The target was a ryanodine receptor Ryr domain-containing protein from Maricaulaceae.

Target sequence: MRGQKIWRRSKLTEPGIDQNRLLLIAHVCHEAMRAYRAALGEDELPPWDEAEPWQVESTLAAVRFRMAHPDAPPGVQHEQWMEEKRASGWRHGAVRDNARKMHPMMMPFNDLPDTEKRKDVLIQKVVDAFLEDV

Starting nanobody, numbered sequentially: DVQLVESGGGLVQAGGSLGLSCAASGTDFELRSWGWYRQAPGKQREMVATSFPRGMTLYADSAKGRFTISRDNAKNTVYLQMNSLKPEDTAVYYCNYFEIISPDEAESYWGQGTQVTVSS

Computed backbone of the complex, before any changes:
């Protein structure tokens, strides 16, 4: 019995064109990130078929953004995240504090640790591979 | 303060239908992903359906084809229409949204739940 598995995703549905392509790219991005985090010794992500809805949303947003902005420099997803958080009243703080809306990664992309910067670049490169002619 | 209030639960015969509502306040409703989860006695809470902001939806295998999630941004309300109900659908149903704190971290917010009981 798989008592600790929470559910399996049956079908992801989105109105519009390119749903299969979007889902394929997101799946590959998620598994690439999963492998990278494992290689760094970080907490294990679930497989794509077991990803939490928030993980699905985060990955889809990153893929959509890169597909729409294929020439954007590295770190654009991070800057977008900061802009959304700033608009909601978040600011930099040395320690995460949800009540005060403070987060230690509220800083320019280039100031992040290299390992965090590489996560953004990894997603970008995976998406780019699907967008290039062969 | 964020408040999530589920309603519409009750007792229904197998094969019947039931509509759940979740009224939300204190958050930017249209921008959020909204979900319905359920927890049967002695079981883990499980996702039933999720509505993402751009119209994408996600359903558990057990809900596909029977349940429909929808939202009304003007009323700040998310709905779950449940058709062809089975006794195994008996559970407390929770609405939920999450806030992505960082690329690999989220915080979830839950309602108090509404009981659905499906008699055989």

All structures, and all effects of mutations on binding, were computed rather than measured.

The first variant combined Phe52→Leu and Met56→Ile in CDR2 and was predicted to strengthen binding, becoming the current lead. Phe52 had lain against target Pro53, Val56 and Glu57, whereas the smaller leucine kept only Glu57. Residue 56 moved from target Leu60 to Gln19 as the nanobody shifted. The new side chains may have allowed a better fit, although neither could be credited alone.

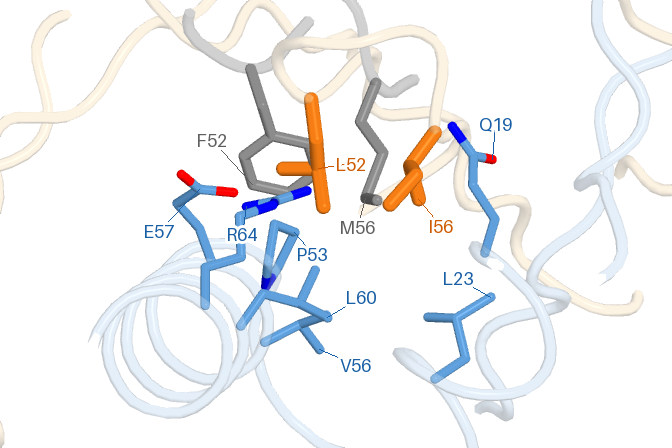
Phe52→Leu and Met56→Ile (old side chains gray, new orange) with target residues in blue, including Gln19, Pro53, Val56, Glu57 and Leu60. The close-ups each come from a single predicted structure, whose polar contacts are dashed; the discussion ignores those that don't recur across predictions.

Phe98→Tyr in CDR3 improved the modelled interface and was carried forward. The ring still rested on target Pro53, Trp54 and Glu57, while the added hydroxyl formed a hydrogen bond to Glu57. In the adjusted pose, binder Ser33 and Tyr37 also hydrogen-bonded to target Glu57 and Glu52, respectively. Tyrosine probably suited this site because it offered the carboxylate a partner without sacrificing aromatic packing.

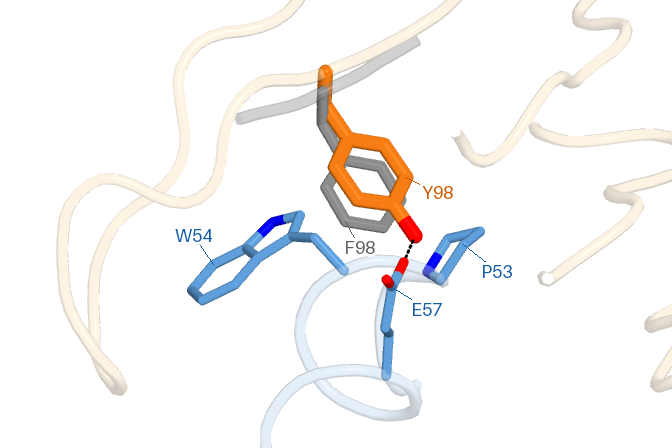
Phe98→Tyr beside target Pro53, Trp54 and Glu57.

With Leu58→Lys and Pro103→Leu, predicted binding was greatly reduced. Leu58 had covered target Pro53 and Val56, but in the shifted complex lysine reached Ile6, Trp7 and the backbone of Ala51. Residue 103 kept its backbone hydrogen bond to target Ser58. Uncovering a hydrophobic patch was a plausible cause, though removing proline may also have loosened CDR3.

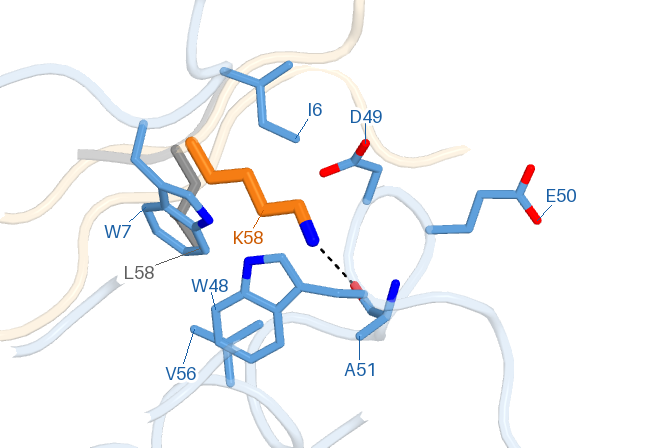
Leu58→Lys with target Ile6, Trp7, Ala51 and Val56.

The binder mutations Thr50→Met and Pro53→Thr were predicted to destabilize the complex severely. In the current lead, Thr50 sat against target Pro53, and the binder's own Pro53 only grazed target Glu57. The variant could not be placed reliably, so crowding by the longer methionine or a change in loop shape remained conjecture.

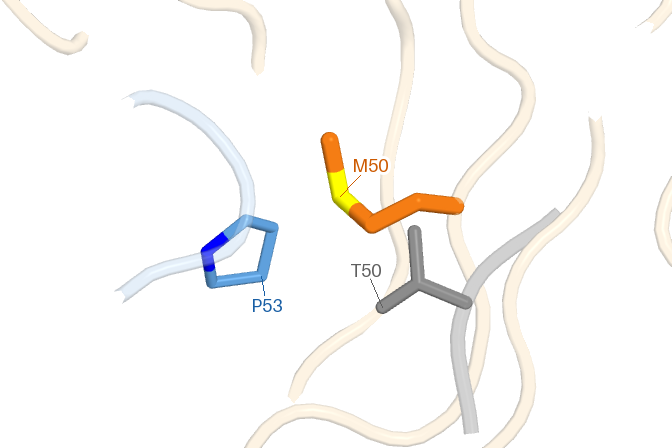
Thr50→Met next to target Pro53.

Ile100→Leu with Glu105→Asp left predicted binding essentially unchanged, and the current lead was retained. Leucine preserved the packing against target Glu57 and Ser58 and added Trp54, while aspartate maintained the salt bridge to target Arg96. Despite a shift in pose, both conservative replacements appeared to do the work of their predecessors.

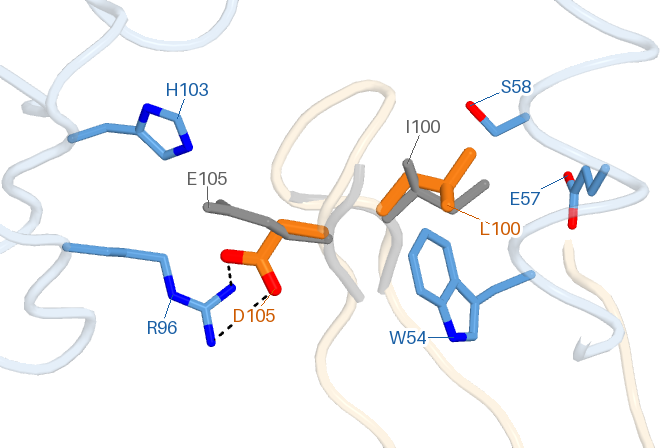
Ile100→Leu and Glu105→Asp with target Trp54, Glu57, Ser58 and Arg96.

The variant carrying Tyr98→Phe and Ala106→Pro was expected to be a much weaker binder. Proline contacted target Trp54 as alanine had, but the pose moved, and target Glu57 lost its hydrogen bonds to binder residues 98 and 33. This agreed with the earlier benefit of the tyrosine hydroxyl, although the backbone constraint of proline may have added to the penalty.

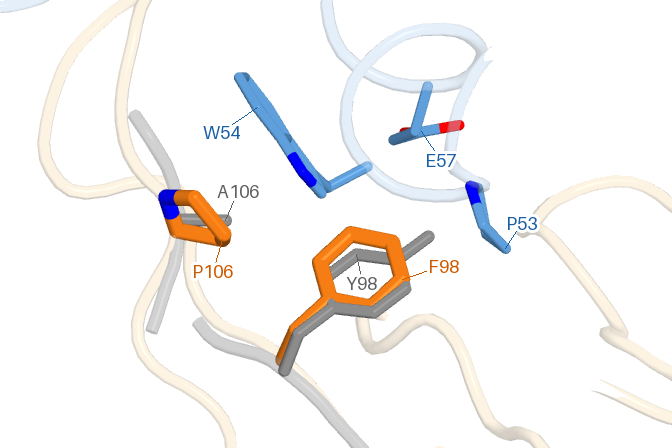
Tyr98→Phe and Ala106→Pro near target Pro53, Trp54 and Glu57.

Gly55→Ser and Tyr59→Asp together were predicted to weaken binding. Residue 55 remained peripheral, while Asp59 formed a main-chain hydrogen bond with target Arg8 where tyrosine had made no stable contact. Other contacts appeared too, but binder Tyr37 and Met47 parted from target Glu52 and Pro53, respectively. These mixed changes did not clearly explain the result.

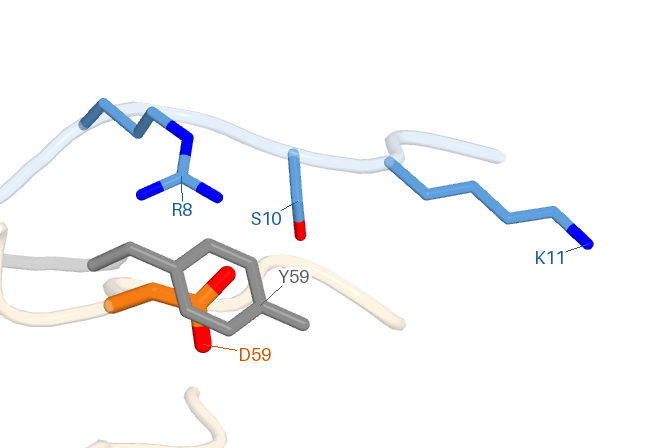
Tyr59→Asp with target Arg8, Ser10 and Lys11.

On introducing Tyr98→Arg alone, the modelled interface deteriorated sharply. Arginine formed a salt bridge with target Glu52 and still met Trp54, but gave up the packing against Pro53 and Glu57 and the hydrogen bond to Glu57. A complementary charge was apparently a poor substitute for a ring that fitted this surface.

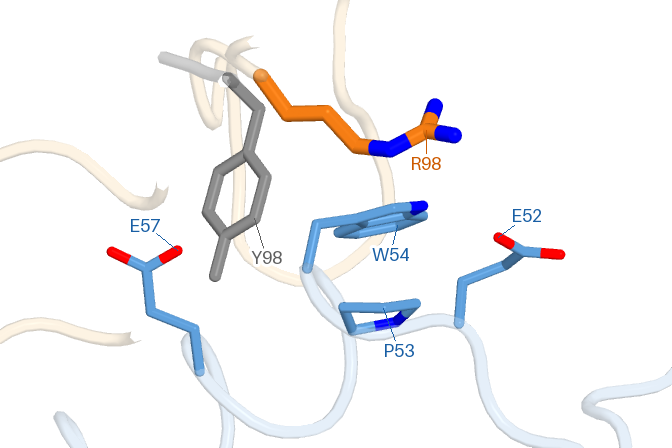
Tyr98→Arg among target Glu52, Pro53, Trp54 and Glu57.

Pairing Pro53→Asn with Leu58→Glu in the binder greatly reduced predicted binding. Residue 53 stayed at the margin of the interface, while glutamate only brushed target Val56, where leucine had packed against both Pro53 and Val56. Variants with either charge at position 58 had thus fared badly, suggesting a need for a hydrophobic side chain, though each had also lost a proline.

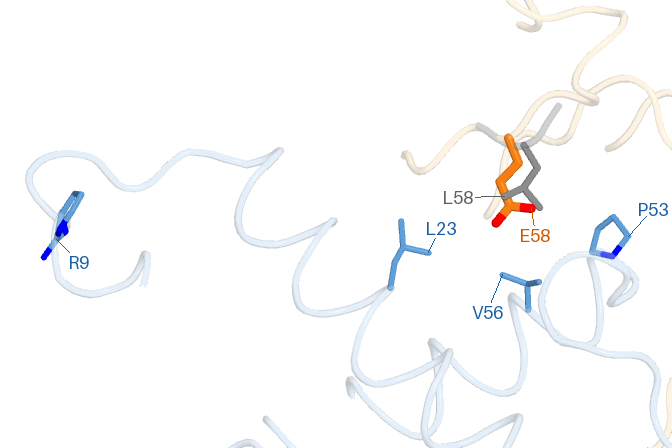
Leu58→Glu with target Arg9, Leu23, Pro53 and Val56.

A variant with Ile56→Tyr, Tyr59→Ile and Tyr98→Leu was expected to be a far weaker binder. In the current lead, Ile56 touched target Gln19, Tyr59 had no lasting partner, and Tyr98 engaged target Pro53, Trp54 and Glu57. No dependable binding mode emerged for the variant, so the loss of Tyr98 could be suspected only from other results.

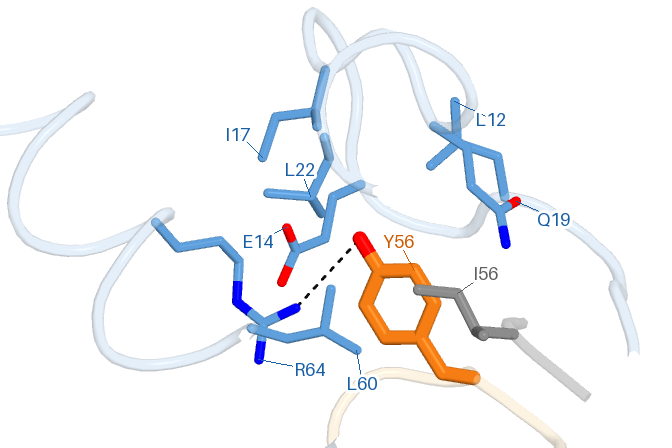
Ile56→Tyr with target Gln19, Leu22, Leu60 and Arg64.

Arg54→Leu with Tyr98→Lys was predicted to destabilize the complex markedly. Leucine still packed against target Arg64, removed the positive charge beside it, and made a backbone hydrogen bond to target Gln19. Lysine, however, kept only target Trp54 among the tyrosine's partners. Any relief of repulsion was probably outweighed by that loss.

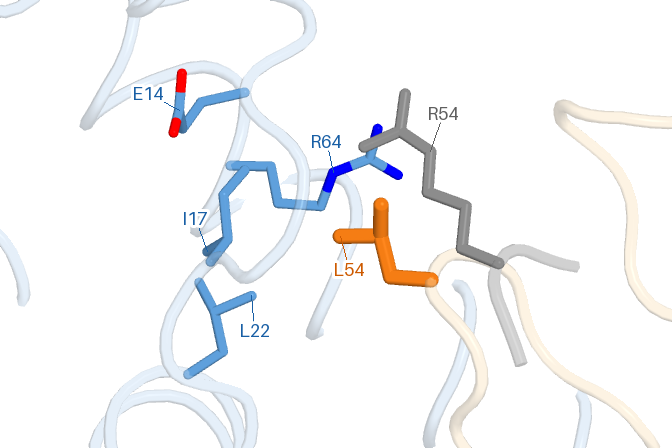
Arg54→Leu near target Glu14, Ile17, Leu22 and Arg64.

Under the combination of Arg54→Gly, Tyr98→Gly and Glu105→Asp, predicted binding was reduced. The glycines made only glancing contact, forfeiting the packing of Arg54 on target Arg64 and that of the Tyr98 ring. Asp105 held target Arg96 and hydrogen-bonded to His103. The nanobody also shifted, bringing its Ser33 against target Pro53 and Glu57, which may have softened the penalty.

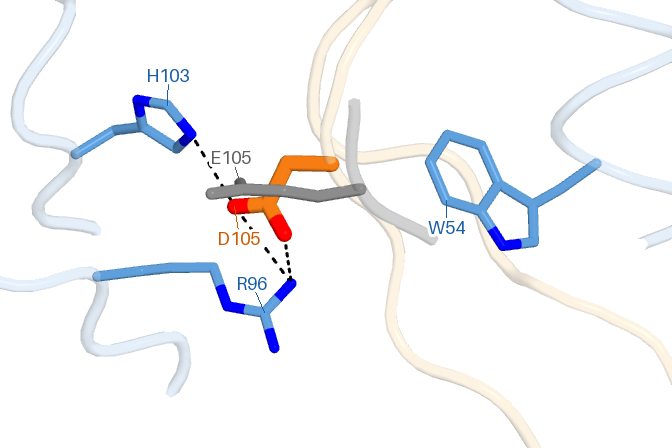
Glu105→Asp with target Trp54, Arg96 and His103.

Leu31→Asp, Glu105→Asp and Ser108→His were together predicted to stabilize the complex, and this variant became the current lead. Asp105 kept the salt bridge to target Arg96 and added a hydrogen bond to Asn98, while binder Ser102 gained one to target His103. Residue 31 had no persistent contact before or after, and His108 came only into light contact with target Trp54. The new hydrogen bonds may have helped, but Asp105 had also appeared in variants that brought no gain, so the credit belonged to the combination.

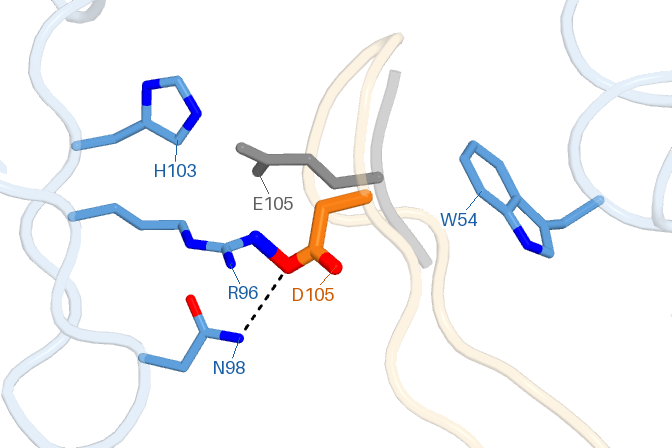
Glu105→Asp with target Trp54, Arg96, Asn98 and His103.

After Asp104→Glu and Glu107→Ile, predicted binding was about the same, and neither mutation was kept. Either acid at position 104 paired with target Arg37 while lying near the similarly charged Glu116. Isoleucine packed more closely on target Asn98 than glutamate had, but binder Ser102 lost contact with target Trp81, perhaps cancelling the gain.

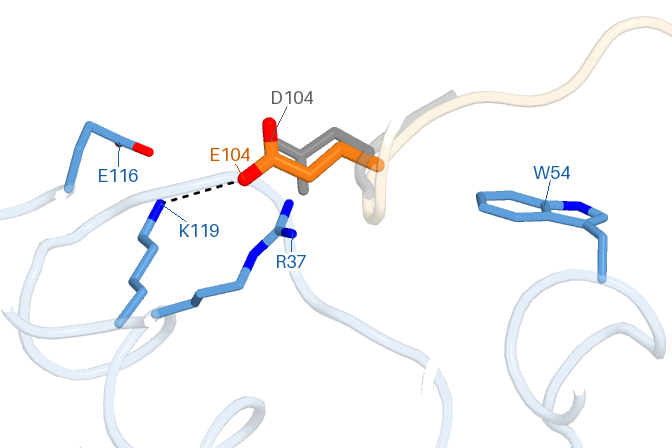
Asp104→Glu with target Arg37, Trp54, Glu116 and Lys119.

With Ile100→Gln and Ser102→Leu, the modelled interface deteriorated. Glutamine retained the backbone hydrogen bond to target Lys85 but lost the packing against Trp54, Glu57 and Ser58. Leucine stayed on target Trp81 but, lacking a hydroxyl, no longer bonded to His103. Binder Ile101 also lost its backbone hydrogen bond to target Trp81, and binder Asp104 its salt bridge to target Arg37, suggesting a disturbance that spread along CDR3.

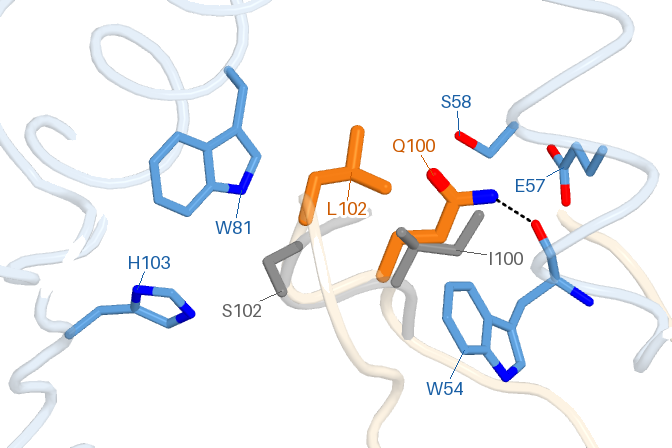
Ile100→Gln and Ser102→Leu with target Trp54, Glu57, Ser58, Trp81 and His103.

The best design overall carried Leu31→Asp, Phe52→Leu, Met56→Ile, Phe98→Tyr, Glu105→Asp and Ser108→His. Its interface was modelled with confidence, and it was expected to be a much stronger binder than the starting nanobody.

Final sequence: DVQLVESGGGLVQAGGSLGLSCAASGTDFEDRSWGWYRQAPGKQREMVATSLPRGITLYADSAKGRFTISRDNAKNTVYLQMNSLKPEDTAVYYCNYYEIISPDDAEHYWGQGTQVTVSS

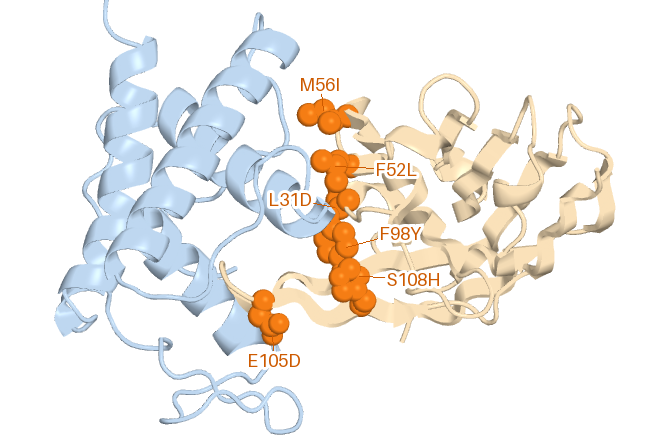
The final complex, with the target pale blue, the binder pale orange and side chains that differ from the start as orange spheres.

Taken together, the predictions favored a binder that covered target Pro53, Trp54 and Val56 while supplying hydrogen bonds to Glu57. The clearest preference was for tyrosine at binder position 98, the only site varied alone, with Ser33 also bonding to target Glu57. Combined mutations pointed more tentatively to hydrophobic side chains at 58 and 100, aliphatic ones at 52 and 56, and a small hydrogen-bonding residue at 102. Acidic residues at 104 and 105 paired with target Arg37 and Arg96, with aspartate and glutamate both tolerated. The predictions disfavored replacing Tyr98, even to gain a salt bridge, as well as variants that put a charge at 58, made 100 polar, enlarged Thr50 or removed the binder's prolines at 53 and 103.